The starting design is a 119-residue nanobody modelled against a mostly helical patch of ribosomal RNA small subunit methyltransferase G from Rhodobacterales.

Target: MRGVSRETSERLAAYQALVKKWNPRINLIARSTLDQIYDRHIRDSAQLVDMVGLNSGAWADIGSGGGFPGLVAAILRANQPISFSLIESDQRKATFLRACARELALPNVQVHAARIEALKPAAADIVSARALAPLPDLMSYVHRHMKPDGAAWLLKGESWQSEVQDAKVDWRFDFDAHPSQTHDGAAILRITNLSHV

Starting design: QVQLVESGGGLVQAGGSLRLSCAASGSIEDFLAVGWYRQAPGKQRELVAAIDFLGILDYADSVKGRFTISRDNAKNTVYLQMNSLKPGDTAVYYCNLLGFSPTPDYHYWGQGTQVTVSS

Computed backbone of the complex, before any changes:
Amino acid sequence: MRGVSRETSERLAAYQALVKKWNPRINLIARSTLDQIYDRHIRDSAQLVDMVGLNSGAWADIGSGGGFPGLVAAILRANQPISFSLIESDQRKATFLRACARELALPNVQVHAARIEALKPAAADIVSARALAPLPDLMSYVHRHMKPDGAAWLLKGESWQSEVQDAKVDWRFDFDAHPSQTHDGAAILRITNLSHV
Amino acid sequence: QVQLVESGGGLVQAGGSLRLSCAASGSIEDFLAVGWYRQAPGKQRELVAAIDFLGILDYADSVKGRFTISRDNAKNTVYLQMNSLKPGDTAVYYCNLLGFSPTPDYHYWGQGTQVTVSS
Repeated sequence: MRGVSRETSERLAAYQALVKKWNPRINLIARSTLDQIYDRHIRDSAQLVDMVGLNSGAWADIGSGGGFPGLVAAILRANQPISFSLIESDQRKATFLRACARELALPNVQVHAARIEALKPAAADIVSARALAPLPDLMSYVHRHMKPDGAAWLLKGESWQSEVQDAKVDWRFDFDAHPSQTHDGAAILRITNLSHV
Repeated sequence: QVQLVESGGGLVQAGGSLRLSCAASGSIEDFLAVGWYRQAPGKQRELVAAIDFLGILDYADSVKGRFTISRDNAKNTVYLQMNSLKPGDTAVYYCNLLGFSPTPDYHYWGQGTQVTVSS
């Protein structure tokens, strides 16, 4: 991550150390990627964060898991007036995310240990997710938590094109697809103007 | 199967103090976290305080500076020192372990102890 402050670099290093300590207990990331957290997970999230044009407001990360991309976003945007809501139903992963927010001194991060569909709508300017569900299933979660004029930023794998077509059966939306720089065939999708058909 | 037994609850006037204890039937130091939750009538159960396996402390904003969680691993006991109590602290307080089995949500619960703060 070039061009980041010393404080941001130290937060990213501390975050990686916490992932390494917790991962054997609660499986935050694939064990095979544990020695490559920066390249496989942080860089993957950071490319999304770099594209998001939010300077102030609310950002909700649904199915946050190990904090990819939501906690990475909070670290990179720590000096901006953005409130972050990390939504994770697994109580063990939510406990990990809270530990990160405290240890990294991120007072604008709130962790919600709740099912996405059960939590009060976040009314967020930005909704983010990685590897949570296929796009048709994900759209109801996105619609619940995103403002009508907000945007969703979604890290999708190689099947993203067919998932977009499948989502159009029940959903109306605009989208932009940005090729992933960390995984061939994957894309970062920006979703706007989302409504149920 | 770890059993948790709370004690130390009761009736106290506003501004007073109570110390809650939770005795576990087995070792608590291998759990991901140990802690206290509370539930007031008509409200959802909420986190009050926790200590994770790395020793990192977590407190609800409403109790910071007034409550202190601690543990004694040799006695398999978790404590909650509650100072400057307010009527809004009235609730059933539950001892909690965050563990490894998904039953339910990886939490192990005690039976609860009532704390009532009178004005």

All structures and binding outcomes here are computed, not measured. Numbering runs sequentially along each chain, without an antibody scheme, and residues are the binder's unless marked as the target's.

CDR2 lies against target W22 and A99, with D58 forming a salt bridge to target R102. L32 in CDR1 touches target R25, I26 and R92, while CDR3 covers target Q91, R92 and T95. Each candidate is made from the best design so far, called the parent.

## Candidate 1

I56R and D58L replace an isoleucine against target A99 and E103 and the aspartate paired with target R102. Would they be expected to raise or lower binding?

Result: Lower it sharply, most likely. No reliable bound arrangement emerges. Losing a salt bridge while adding positive charge near target R102 may be responsible.

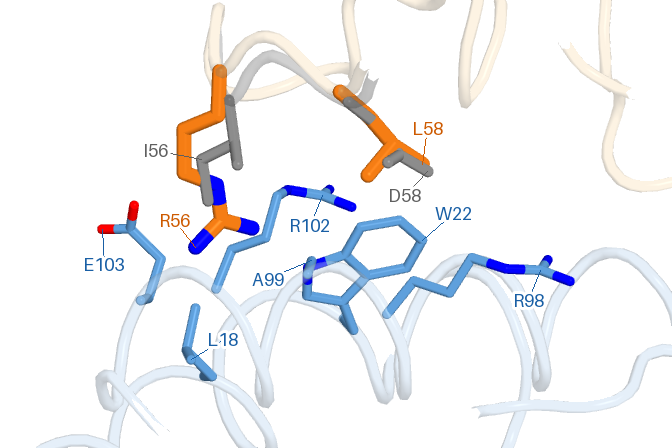
I56R and D58L overlaid on the parent's pose, old side chains gray and new orange, with target W22, R98, A99, R102 and E103 in blue. Throughout, dashed lines are the polar contacts of just the one model drawn; some don't hold up in repeat predictions, and the text doesn't count them.

## Candidate 2

S101 has no lasting contact, while Y106 rests against target R92 and hydrogen-bonds to it. Do S101P and Y106G make the binder stickier?

Result: No, it is predicted to be far less sticky, and its placement is uncertain. Removing the ring, constraining CDR3 with proline, or both could explain this.

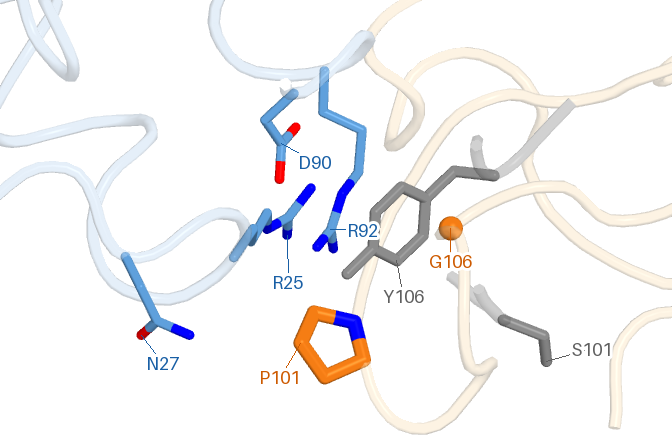
S101P and Y106G with target R25, N27, D90 and R92.

## Candidate 3

F53 touches target W22 and R25, and L98 touches target Q91, R92 and T95. Is binding better after F53L and L98A, or not?

Result: Not. Predicted binding is much worse, with no dependable pose. Both side chains shrink, plausibly leaving gaps at the interface.

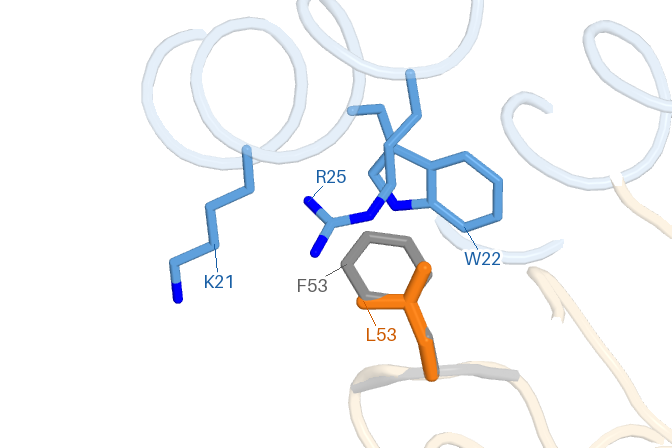
F53L overlaid on the parent's pose, with target K21, W22 and R25.

## Candidate 4

L54G and Y106G remove a leucine against target K21 and W22 and the tyrosine against target R92. Would you expect them to loosen the binder's hold?

Result: Yes, the modelled hold loosens greatly, and the binder cannot be placed reliably. Y106G is shared with candidate 2, making it a suspect, though neither candidate isolates it.

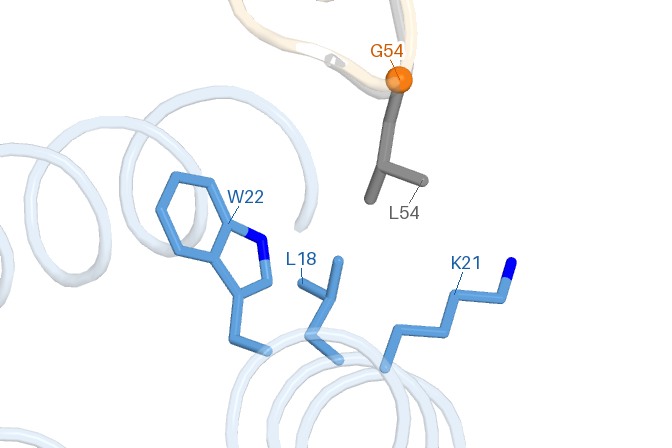
L54G overlaid on the parent's pose, with target L18, K21 and W22.

## Candidate 5

L54I moves the branch point of the side chain touching target K21 and W22. Is this variant worse at binding than the parent?

Result: No, the predictions are comparable, and the parent stays. I54 keeps target K21 but leaves target W22, and L57 loses its backbone hydrogen bond to target R102. Neither lost contact seems essential.

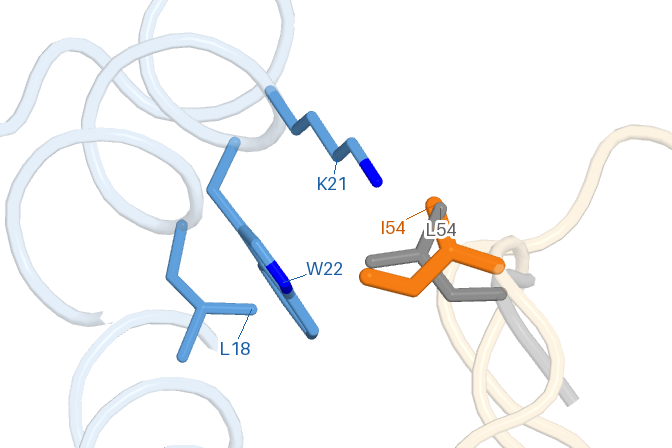
L54I with target L18, K21 and W22.

## Candidate 6

F53W enlarges the ring against target W22 and R25, and Y106Q replaces the ring against target R92. Should binding rise or fall?

Result: Neither; it likely stays about level, and the edits are dropped. W53 keeps the same partners, while Q106 lies against target R92 and hydrogen-bonds to target D90. An aromatic at 53 and a long, neutral polar residue at 106 appear tolerable together.

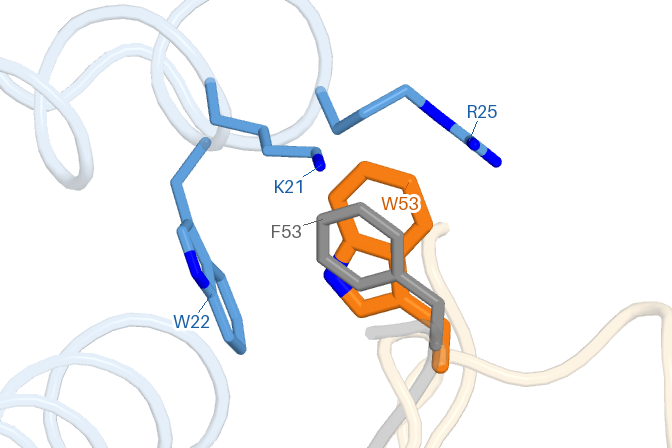
F53W with target K21, W22 and R25.

## Candidate 7

D52I swaps a charged side chain against target W22 for a hydrophobic one. Does it make the binder stickier?

Result: Yes, it is predicted to be far stickier and becomes the parent. I52 keeps target W22 and adds target T95 and A99, a largely nonpolar patch that probably suits isoleucine better than a carboxylate. Salt bridges also appear from D30 to target R25 and from D58 to target R98.

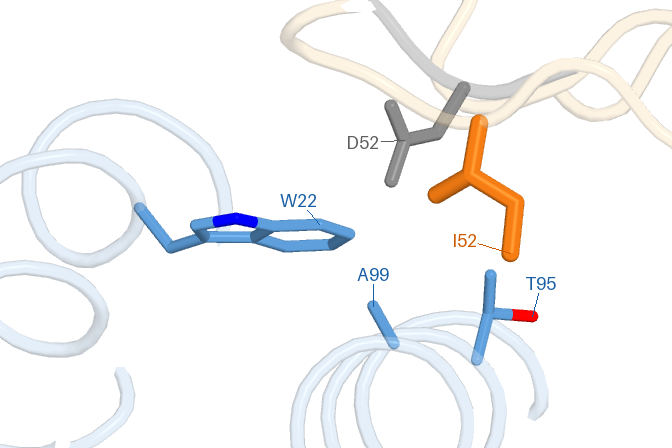
D52I with target W22, T95 and A99.

## Candidate 8

F53R replaces the ring resting on target W22 and R25 with arginine. Is binding better, or not?

Result: Not. Computed binding is far worse, and no trustworthy pose remains. The site probably favors an aromatic ring, and nearby target K21 and R25 may repel arginine.

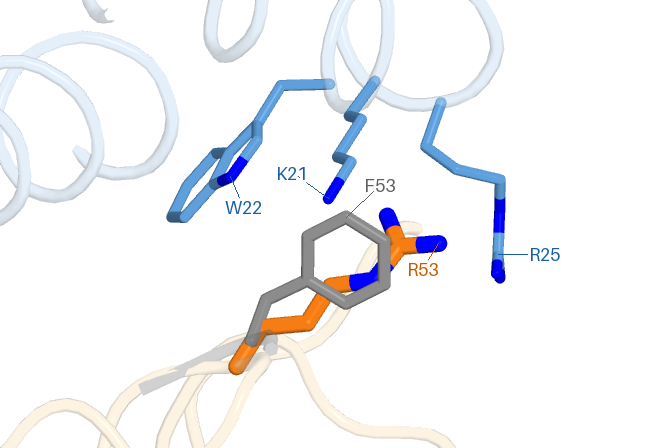
F53R with target K21, W22 and R25.

## Candidate 9

F100 lies against target R25 and I26, and its backbone hydrogen-bonds to target R92. Would you expect F100G to loosen the hold?

Result: Yes, the predicted hold loosens. G100 only grazes target R25 and R92, and D30 loses its salt bridge. L32 picks up target R25 and I26 but apparently cannot replace the ring.

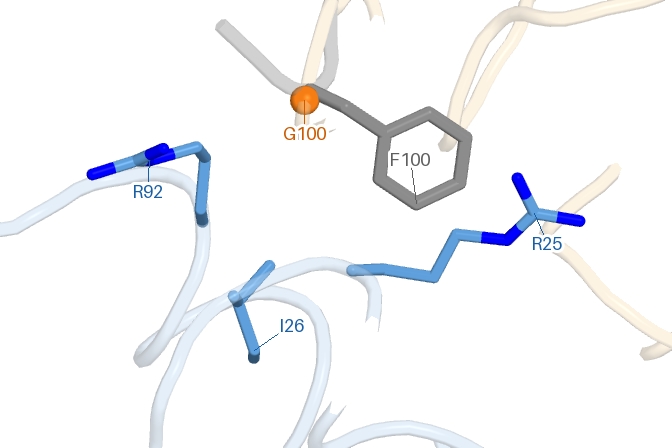
F100G with target R25, I26 and R92.

## Candidate 10

D105N neutralizes a residue that just brushes target Q91. Is this variant worse at binding than the parent?

Result: No, they are computed to be comparable, so the parent stays. N105 has no persistent contact, suggesting that this peripheral charge matters little.

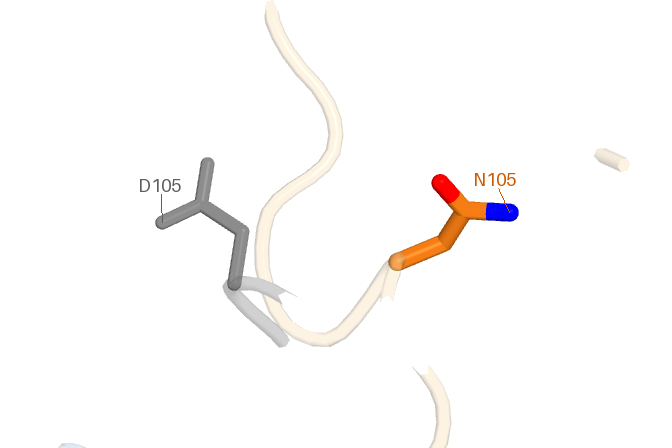
D105N, with the parent overlaid on the new pose and no target residue close enough to draw.

## Candidate 11

I56 touches target A99 and E103, and Y106 touches target R92. Would I56H and Y106D be expected to raise or lower binding?

Result: Lower it greatly, most likely. H56 keeps only target A99, D106 loses steady contact, and the bridge from D58 to target R98 disappears. Poorer packing at either edited site may be the cause.

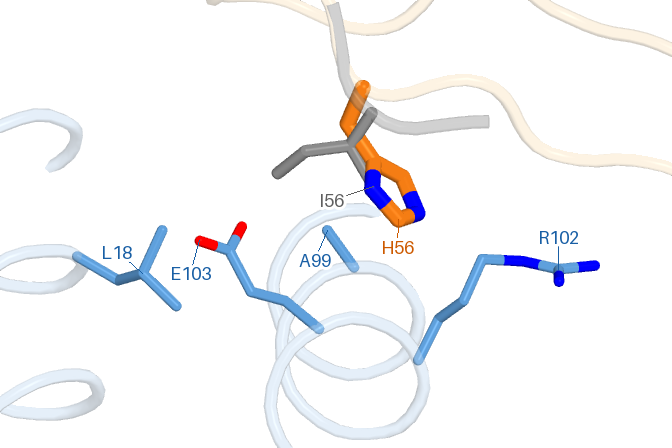
I56H with target L18, A99, R102 and E103.

## Candidate 12

L32 sits among target W22, R92 and T95. Does L32Y make the binder stickier?

Result: No, it is predicted to be much less sticky, with no convincing placement. Tyrosine is probably too bulky for the space leucine fills.

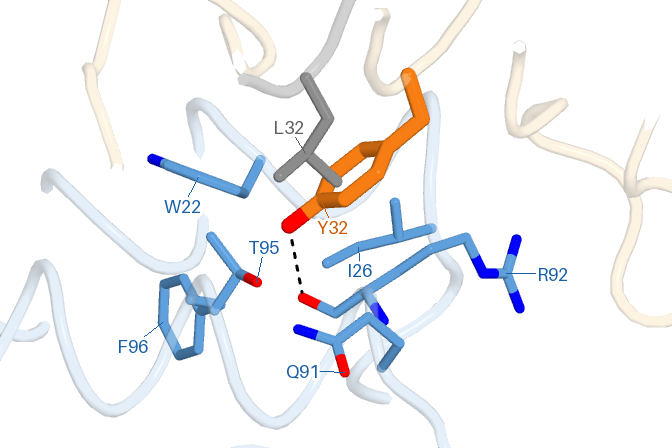
L32Y with target W22, I26, R92, T95 and F96.

## Candidate 13

L54 touches target K21, while H107 leans on target Q91 and hydrogen-bonds to it. Is binding better after L54G and H107G, or not?

Result: Better, yes, by prediction, and both edits join the parent. G54 skims target K21 and G107 makes no lasting contact. F53 gains target K21, and Y106 moves from target R92 to target Q91. The glycines may let their neighbors settle, but the contacts do not clearly explain the gain.

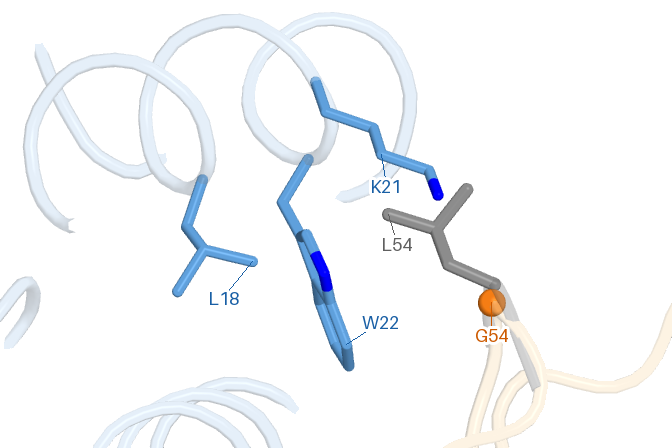
L54G with target L18, K21 and W22.

## Candidate 14

I56 meets target A99 and E103, and P102 rests on target R92. Would you expect I56L and P102T to loosen the hold?

Result: Yes, the modelled hold loosens. L56 adds target R102, but I52 loses target A99, D58 no longer packs against target R102, and T102 hardly reaches target R92. Leucine may disturb its neighbors, or CDR3 may miss proline's rigidity.

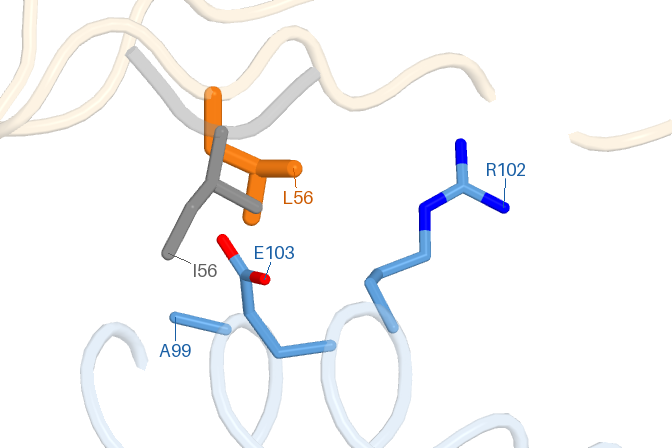
I56L with target A99, R102 and E103.

## Candidate 15

L57 only brushes target R102, as S101 does target R92. Is the variant with L57F and S101K worse at binding than the parent?

Result: No, predicted binding is comparable, and neither edit is kept. Both contacts remain glancing, so these positions probably have room to spare.

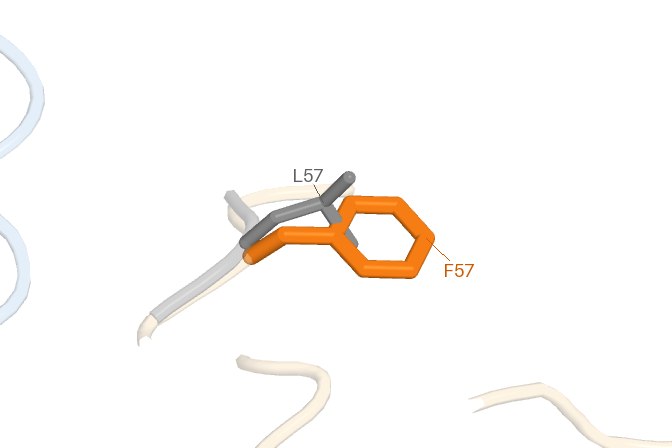
L57F, with no target residue close enough to draw.

## Candidate 16

G55 has no regular contact, and G99 grazes target R92. Would G55D and G99T be expected to raise or lower binding?

Result: Raise it, most likely, and this becomes the parent. Neither new side chain adds a contact. However, F53 trades target K21 for target I26, F96 and A99, while L32 and I52 leave target W22. Replacing the glycines may reshape the loops and seat F53 in more hydrophobic surroundings, though neither edit can be credited alone.

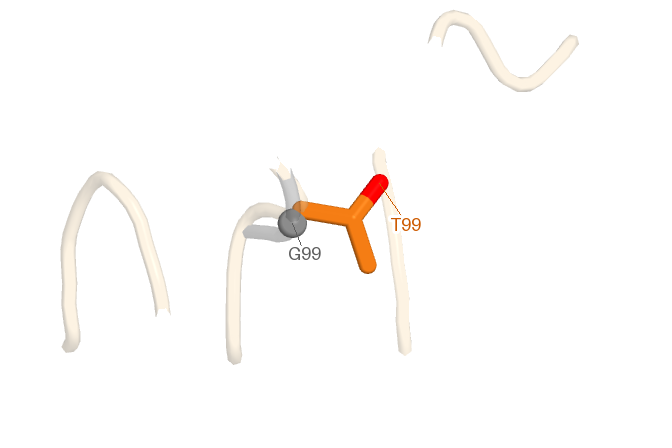
G99T, with no target residue close enough to draw.

## Candidate 17

P102W puts tryptophan in place of the proline against target R92. Does it make the binder stickier?

Result: No, it is predicted to be less sticky. W102 still meets target R92, but F53 returns to target K21 and gives up target I26, F96 and A99. Proline may support the fit that seats F53.

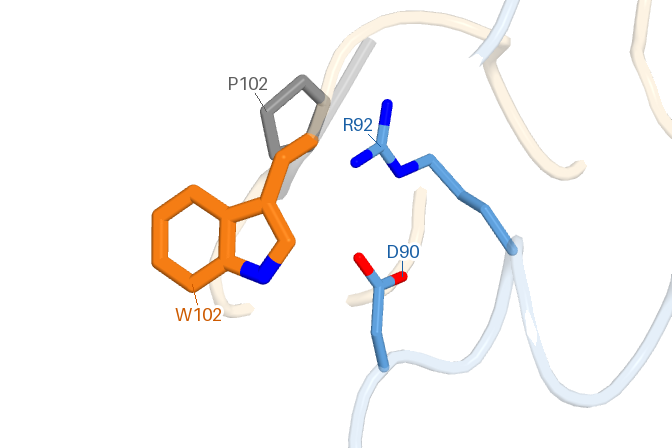
P102W with target D90 and R92.

## The final design

The best design is candidate 16, carrying D52I, L54G, G55D, G99T and H107G. It is predicted to bind far better than the start, with a confidently modelled interface.

Final sequence: QVQLVESGGGLVQAGGSLRLSCAASGSIEDFLAVGWYRQAPGKQRELVAAIIFGDILDYADSVKGRFTISRDNAKNTVYLQMNSLKPGDTAVYYCNLLTFSPTPDYGYWGQGTQVTVSS

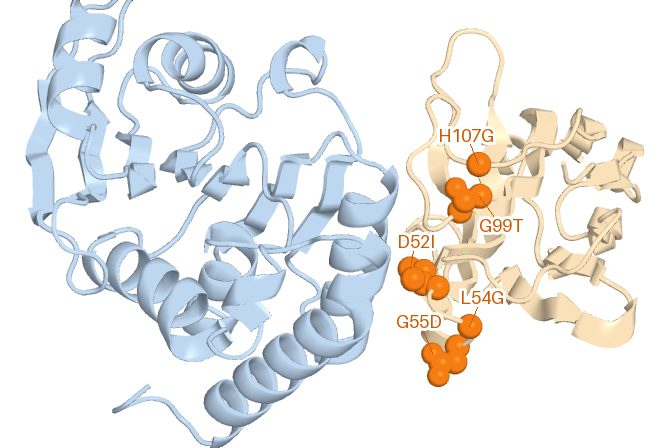
The final complex, target pale blue and binder pale orange, with side chains that differ from the start as orange spheres.

## What this target wants

The predictions favor hydrophobic cover over target W22, I26, T95, F96 and A99: isoleucine at 52, aromatic rings at 53 and 100, and leucine at 32. Around this patch, they favor acidic partners for the target's arginines, with D30 facing target R25 and D58 bridging target R98 and R102.

P102 rests on target R92 and appears worth keeping. So do I56 beside target A99, L98 across target Q91, R92 and T95, and a sizable neutral residue at 106, although their support, like that for D58, comes from paired edits. Positions 54, 57, 101 and 105 look more tolerant, and edits with little direct contact may still help through loop shape.

The predictions disfavor aspartate at 52, arginine at 53, bulky rings at 32 or 102, and stripping away the side chain at 100 or, probably, 106.